The target was a putative transcriptional regulator.

Target sequence: MQADKWFSNLKRIRKDAHLTQEELAKCVGVRRETISQLEAGKGNPSLLTVLKIAEFLETPVDELFKLAD

Starting nanobody, numbered sequentially along the chain: QVQLQESGGGLVQAGGSLRLSCTTSGFIASNSWTSWFRQAPGEEREFVGEILADFGITRYADSVKGRFTISRDNAKNTFYLQMNSLKTEDTAVYYCARSRVLRSTRGVVSSYGPWGQGTQVTVSS

Backbone model:
Amino acid sequence: MQADKWFSNLKRIRKDAHLTQEELAKCVGVRRETISQLEAGKGNPSLLTVLKIAEFLETPVDELFKLAD
Amino acid sequence: QVQLQESGGGLVQAGGSLRLSCTTSGFIASNSWTSWFRQAPGEEREFVGEILADFGITRYADSVKGRFTISRDNAKNTFYLQMNSLKTEDTAVYYCARSRVLRSTRGVVSSYGPWGQGTQVTVSS
Repeated sequence: MQADKWFSNLKRIRKDAHLTQEELAKCVGVRRETISQLEAGKGNPSLLTVLKIAEFLETPVDELFKLAD
Repeated sequence: QVQLQESGGGLVQAGGSLRLSCTTSGFIASNSWTSWFRQAPGEEREFVGEILADFGITRYADSVKGRFTISRDNAKNTFYLQMNSLKTEDTAVYYCARSRVLRSTRGVVSSYGPWGQGTQVTVSS
């Protein structure tokens, strides 16, 4: 059950890059709501979306998002 | 290898306007900022503003907000710094530089490069 949840560091990392949710969404080609859901530890993003975010922010996926427990 | 060259500096009266250009060569990554800095005599380079070129996202130092605007030409190899309502304290050598989107604090000079050679802006009273 805990392995089906995840924790997001995206909000902190996005703010360190000085980008709004809307700006990050524009840069990686998604809706702002997708970024908002990911920051809240929600949603079911495609692998492509996750990889685009990681590449754009130059941040490993496992720093952006972690499995709970 | 990216190369940068600034131009458009000169002498202008306070309250006037001037437009600087930064011409770039080489590959520009989509997460790369083109940034403007300035350096007055005896001072360190200070951040002026930057643009994330492919997306038109801009940032400005508080001292220049509302007066300076950064843009890019249609050919995507020249960046502009439009300076309006110039003040004598805007007198400096202006530099353009490249950086990437980083987690580090904006304006940290060591995070930037390559740099152009600079162009002098002198604002007279």

All structures and binding outcomes described here were computed predictions, and none was measured experimentally.

The first candidate combined N31Y in CDR1 with V101Y in CDR3. The binder's Asn31 had rested against target Phe56 and hydrogen-bonded to its backbone and to Glu58, while Val101 also touched Phe56. Predicted binding was greatly reduced. No reliable pose emerged, so crowding by two large rings near Phe56 was only a possible explanation.

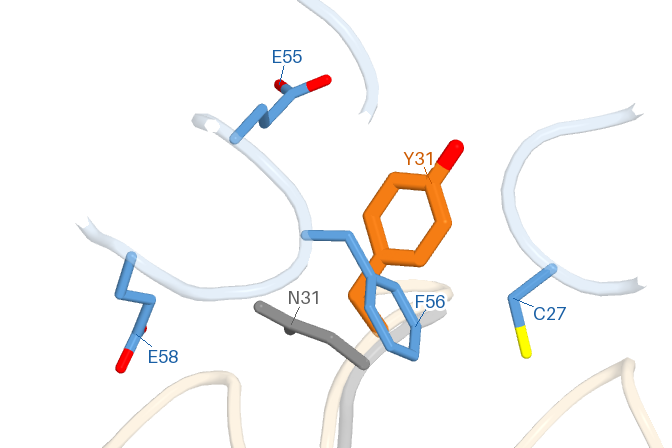
N31Y beside target Cys27, Glu55, Phe56 and Glu58, with the old side chain in gray, the new one in orange and target residues in blue. Each close-up shows one of several predicted models, with close polar atoms joined by dashes; some don't hold up in repeat predictions, and the text doesn't count them.

The substitutions V101I and L102I were next made in CDR3 of the starting sequence, where Val101 met target Phe56 and Leu102 only grazed Asp16, Ala17 and Glu58. This candidate scored above the start and became the parent sequence. Ile101 lay against target Phe56, Leu57 and Glu58, and Ile102 settled on Ala17. Fuller nonpolar packing probably helped, although neither isoleucine could be credited alone.

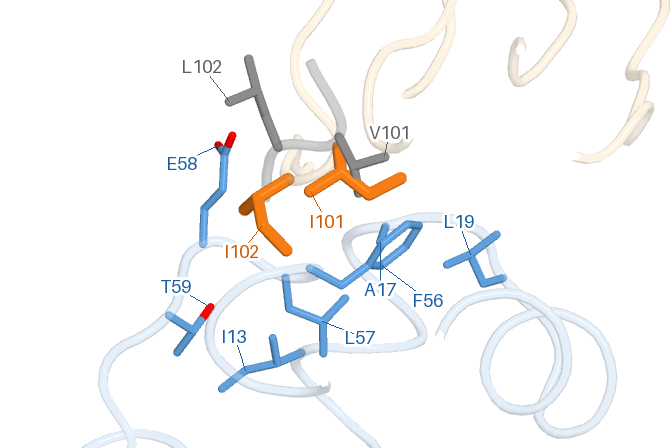
V101I and L102I with target Ile13, Ala17, Leu19, Phe56, Leu57 and Glu58.

F55A in CDR2 was tried with R100H and R103N in CDR3. The binder's Phe55 had covered target Lys26, Cys27 and Phe56, with a backbone hydrogen bond to Lys26. Arg100 formed a salt bridge with target Glu58, and Arg103 brushed Asp16, Ala17 and His18. The set was expected to reduce affinity sharply. The complex could not be modelled with confidence, and losing either the aromatic ring or the positive charges may have contributed.

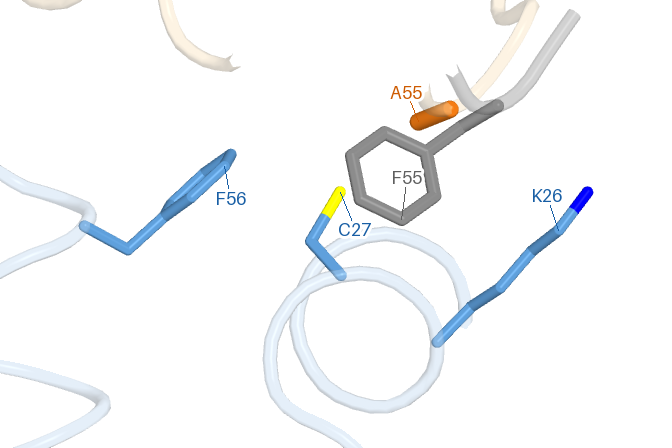
F55A with target Lys26, Cys27 and Phe56.

I101S placed a small polar residue where the binder's isoleucine had contacted target Phe56, Leu57 and Glu58. Predicted binding improved, and the serine was carried forward. Ser101 hydrogen-bonded to Glu58, while neighbouring Ile102 gained packing against Phe56 and Glu58. The binder's Arg100 lost its salt bridge, and Arg103 came near the like charge of target Arg12. The hydroxyl bond and a reseated loop apparently outweighed these costs.

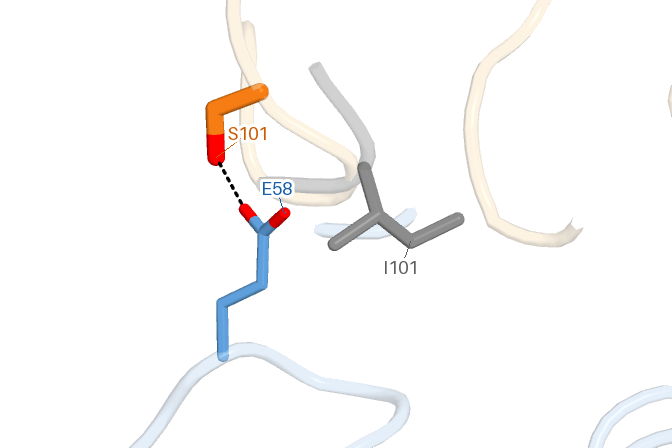
I101S beside target Glu58, with the old binder superimposed on the new pose.

The next candidate introduced two rings into CDR3, I102F and R106F. Ile102 had lain against target Phe56, Leu57 and Glu58, and Arg106 touched target His18 and bonded to it through the backbone. It scored far below the parent sequence. Phe102 additionally reached Ala17 and Leu19 and made a backbone hydrogen bond to Glu58, while Phe106 kept only the packing on His18. The binder's Arg59 gained contacts with Ala17 and His18 but lost its salt bridge to Glu23, and Arg103 lost its hold on Ile13 and Asp16. The added bulk may have bought packing at the expense of charge pairing.

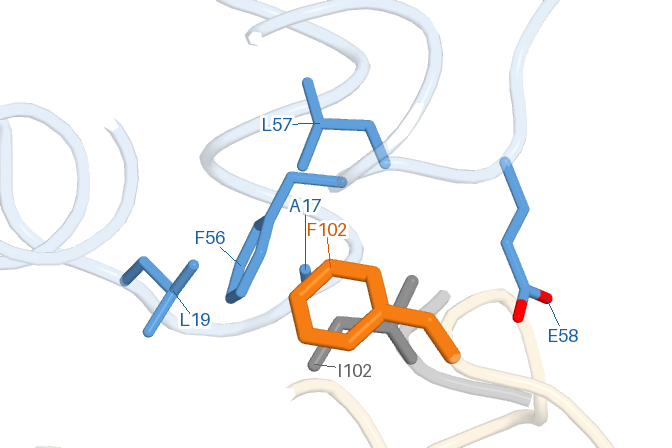
I102F among target Ala17, Leu19, Phe56, Leu57 and Glu58.

R59K in CDR2 was combined with S104V and T105Y in CDR3. Arg59 had bonded to the backbone of target His18 and paired with Glu23, Ser104 made a backbone hydrogen bond to His18, and Thr105 scarcely reached that histidine. Together the substitutions were expected to enhance affinity, and all three entered the parent sequence. Lys59 and Val104 preserved the earlier bonds, and Tyr105 had no persistent contact. The gains lay elsewhere in the binder: Trp33 bonded to the target's Ala17 backbone and leaned on His18, and Glu50 hydrogen-bonded to His18, although Asn31 and Ile102 each lost a contact with Glu58. A closer fit around His18 was the likely benefit, but this comparison could not assign it to one substitution.

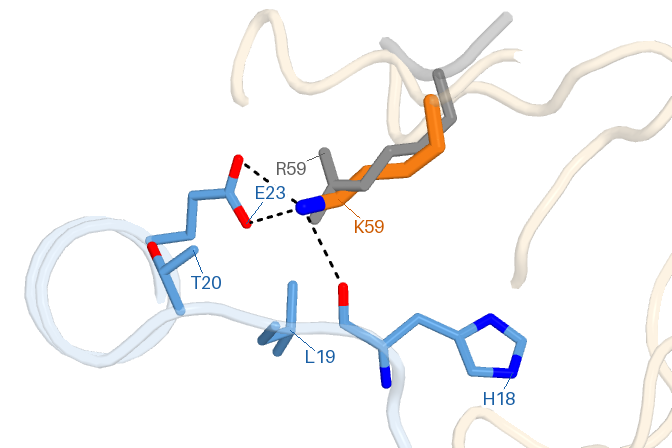
R59K with target His18, Leu19, Thr20 and Glu23.

W33L replaced the CDR1 tryptophan that bonded to the target's Ala17 backbone and lay across His18 and Leu19. Predicted binding fell steeply. Leu33 made no lasting contact, and the bond from binder Glu50 to His18 also disappeared. Leucine has neither the reach nor the hydrogen-bond donor of an indole, which probably explained the loss.

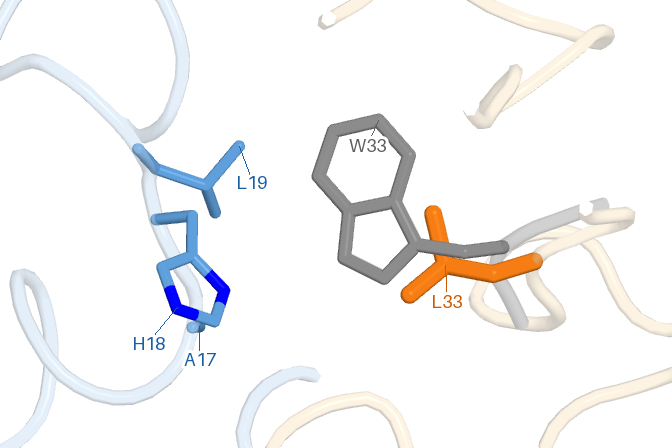
W33L with target Ala17, His18 and Leu19.

R103N and R106S exchanged two CDR3 arginines for neutral residues. Arg103, though near target Arg12, had formed salt bridges with Asp16 and Glu63, bonded to Thr59 and rested on Ile13 and Asp16. Arg106 touched target His18. The candidate scored below the parent sequence. Asn103 bonded to Thr59 and the backbones of Leu57 and Glu58, and Ser106 still met His18, but binder Val104 lost its backbone bond. The neutral hydrogen bonds seemed a poor exchange for the salt bridges, although the two substitutions were not separated.

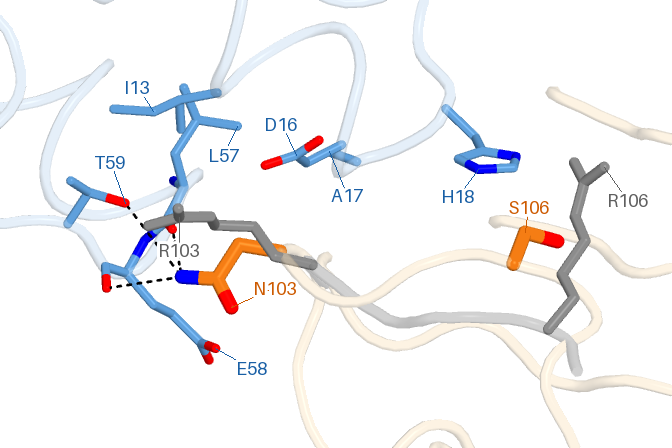
R103N and R106S with target Ile13, Asp16, His18, Leu57, Glu58 and Thr59.

In K59Q, glutamine replaced the binder lysine that linked the target's His18 backbone and Glu23. This was expected to reduce affinity. Gln59 kept the backbone bond and packed against His18, but the salt bridge was gone and binder Trp33 no longer lay on the histidine. The position therefore appeared to need more than a hydrogen-bond donor.

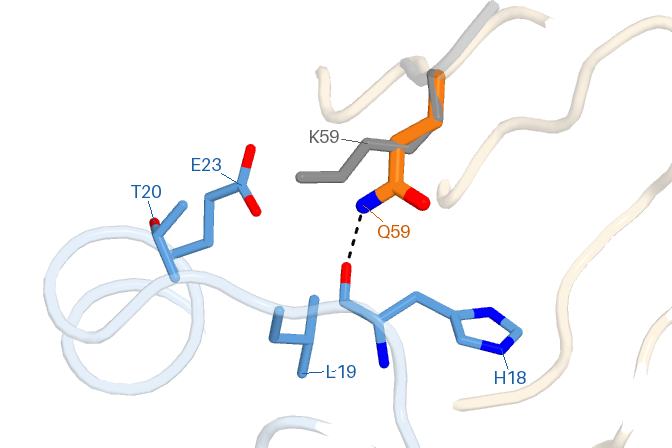
K59Q with target His18, Leu19, Thr20 and Glu23.

Three CDR2 substitutions, E50H, F55I and I57N, were made together. Glu50 had bonded to target His18, Phe55 contacted Lys26, Cys27 and Phe56, and Ile57 sat against Leu19 and Glu23. The candidate scored far below the parent sequence. With no dependable placement of the nanobody, the effect could not be traced to a particular contact.

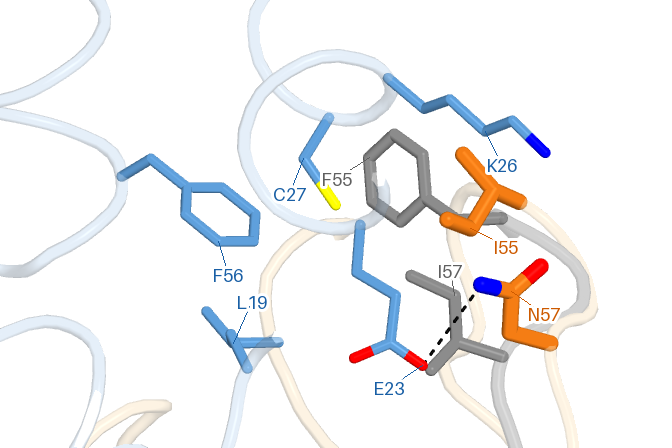
F55I and I57N with target Leu19, Glu23, Lys26, Cys27 and Phe56.

Another candidate carried K59R, S101R and R106P. In the parent sequence, Lys59 engaged target His18 and Glu23, Ser101 bonded to Glu58, and Arg106 touched His18. Predicted binding was much reduced. Arg59 kept the backbone bond without the salt bridge, Arg101 only skimmed Glu58, and Pro106 stayed against His18. Two polar interactions had thus been lost, suggesting that a complementary charge was of little use without suitable geometry.

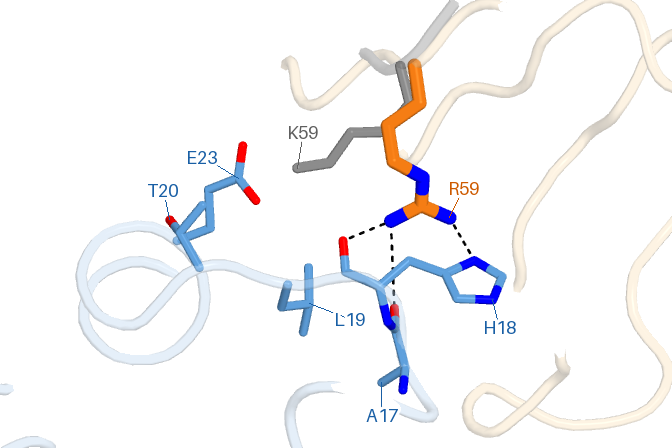
K59R with target Ala17, His18, Leu19, Thr20 and Glu23.

E50T and F55I altered the binder glutamate that bonded to target His18 and the phenylalanine that met Lys26, Cys27 and Phe56. A large reduction in affinity was expected. Thr50 had no stable partner, and Ile55 retained only Cys27. The binder's Trp33, Ile57 and Arg103 also lost packing, while Ile102 and Tyr105 gained some. The shorter, branched side chains probably could not span the original distances, though their separate costs were unknown.

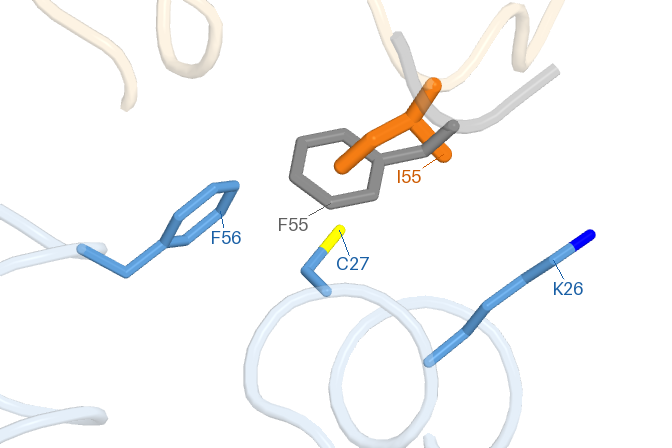
F55I with target Lys26, Cys27 and Phe56.

N31E, I57N and I102L changed one residue in each binder loop. Asn31 had touched target Phe56 and bonded to its backbone, Ile57 met Leu19 and Glu23, and Ile102 lay on Phe56 and Leu57 with a backbone bond to Glu58. This combination scored far below the parent sequence and gave no credible pose. A new negative charge near target Glu55 and Glu58 was one possible cause, and lost nonpolar packing another.

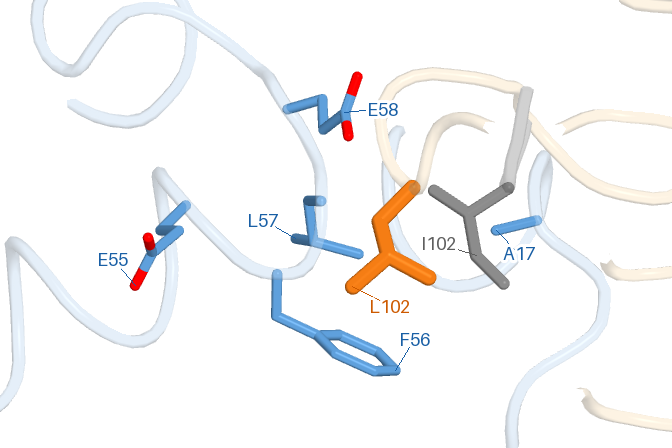
I102L with target Ala17, Glu55, Phe56, Leu57 and Glu58.

Leucine was then placed at three binder positions through F55L, K59L and I102L. Phe55 and Ile102 had both packed against target Phe56, while Lys59 held His18 and Glu23. Predicted binding dropped heavily. The bound arrangement was too uncertain to interpret, but leucine could not have supplied lysine's salt bridge and may have fitted the two nonpolar sites poorly.

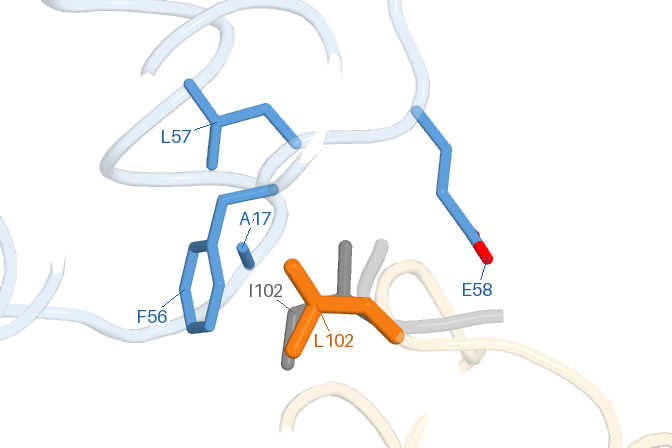
I102L with target Ala17, Phe56, Leu57 and Glu58.

N31Y was also examined alone, replacing the binder asparagine that touched target Phe56 and bonded to its backbone. The candidate scored below the parent sequence. Tyr31 still packed against Phe56 but lacked the hydrogen bond, which suggested that the small amide's bond was worth more here than an aromatic surface.

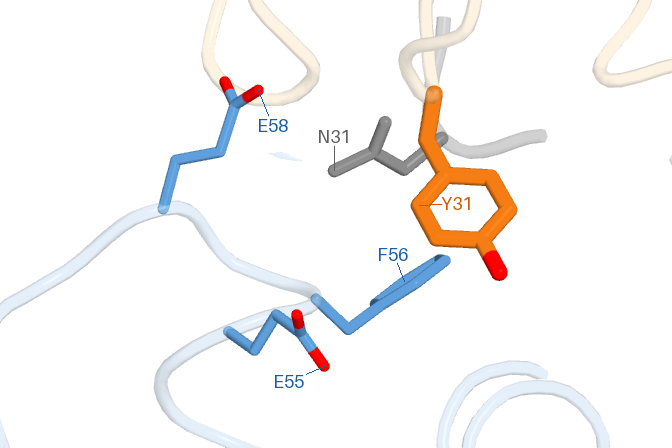
N31Y with target Glu55, Phe56 and Glu58.

N31I, E50H and K59N changed three polar binder residues: Asn31 had bonded to the target's Phe56 backbone, Glu50 to His18, and Lys59 to the His18 backbone and Glu23. The substitutions were expected to reduce affinity greatly. No trustworthy complex was obtained, perhaps because several directional interactions were disturbed at once.

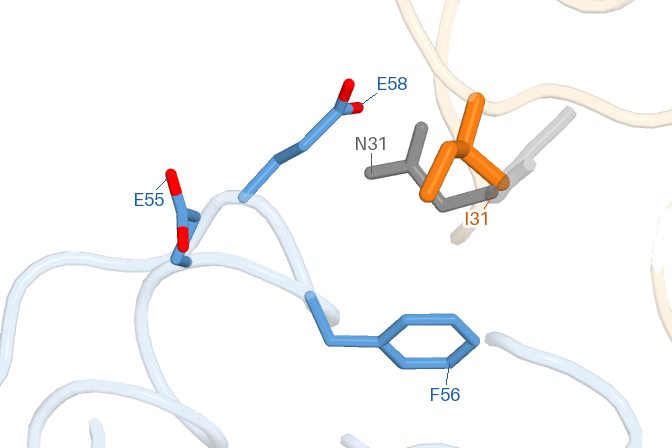
N31I with target Glu55, Phe56 and Glu58.

I57H and K59N in CDR2 were joined by I102Y in CDR3. Ile57 had contacted target Leu19 and Glu23, Lys59 engaged His18 and Glu23, and Ile102 met Phe56, Leu57 and Glu58. Predicted binding was severely reduced. The nanobody's position was unresolved, leaving the lost charge and the new rings as possible but unseparated causes.

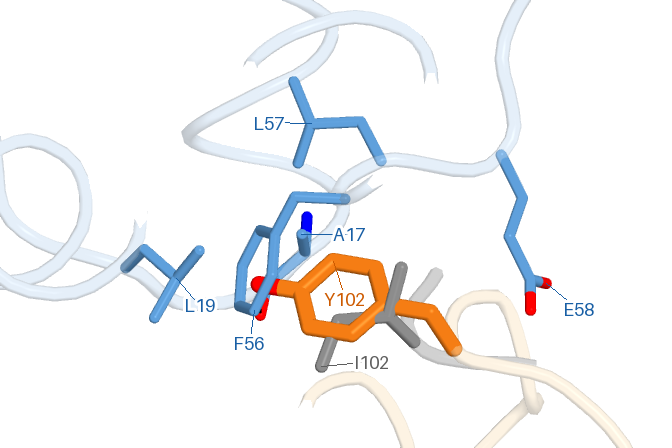
I102Y with target Ala17, Leu19, Phe56, Leu57 and Glu58.

K59R alone restored arginine where the binder's lysine bonded to the target's His18 backbone and paired with Glu23. It scored far below the parent sequence. Arg59 made both of those interactions, yet binder Trp33 lost its contacts with Ala17 and His18, and Glu50 lost its bond to His18. This reversed the gains that had accompanied R59K and pointed to lysine as their main source. The larger guanidinium group may have been hard to accommodate: when it had come with S101R and R106P, those neighbouring contacts survived but its own salt bridge did not.

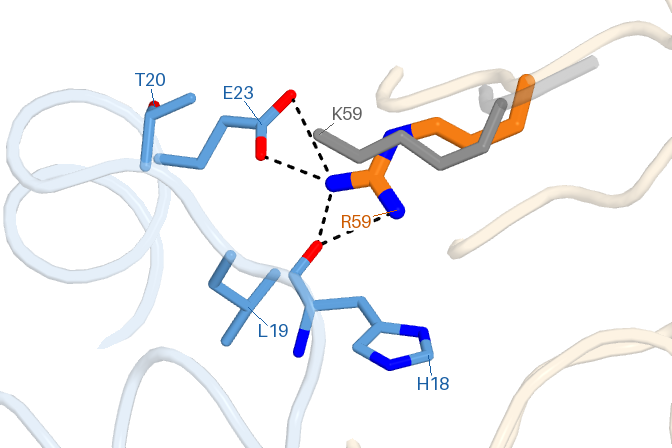
K59R with target His18, Leu19, Thr20 and Glu23.

The best candidate overall carried R59K, V101S, L102I, S104V and T105Y relative to the start. It scored far above the starting nanobody, and its interface was predicted with moderate confidence.

Final sequence: QVQLQESGGGLVQAGGSLRLSCTTSGFIASNSWTSWFRQAPGEEREFVGEILADFGITKYADSVKGRFTISRDNAKNTFYLQMNSLKTEDTAVYYCARSRSIRVYRGVVSSYGPWGQGTQVTVSS

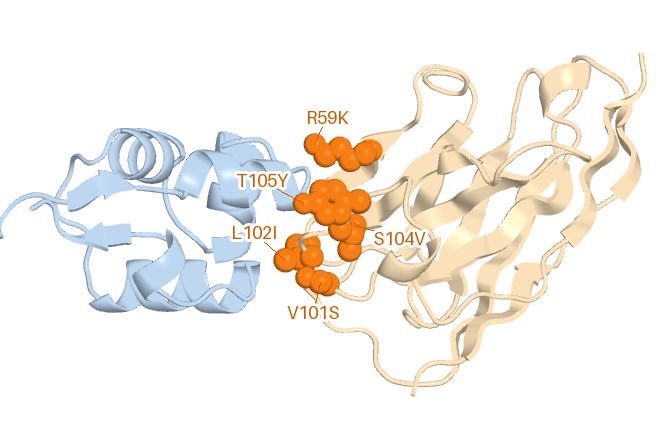
The whole final complex, with the target in pale blue, the binder in pale orange and side chains that differ from the start as orange spheres.

Taken together, the predictions favoured a binder that closely surrounded target His18. This called for tryptophan at binder position 33, to cover His18 and Leu19 and bond to the Ala17 backbone, and lysine at 59, to join the His18 backbone to Glu23. The binder's Glu50, Arg106 and Val104 backbone completed this site. Around target Phe56 and Glu58, single substitutions supported small hydrogen-bonding residues, asparagine at 31 and serine at 101. Nonpolar packing came from binder Phe55, Ile57 and Ile102, and Arg103 paired with target Asp16 and Glu63, although these positions, like Glu50, were varied only in combinations.

The predictions disfavoured arginine or glutamine at binder position 59, leucine at 33 and tyrosine at 31. They also went against combinations that shrank Phe55, replaced Glu50, made position 57 polar, put a ring at 102 or removed the charge at 103. Above all, they favoured side chains sized to preserve the surrounding hydrogen bonds and salt bridges over those that merely added bulk or matched a charge.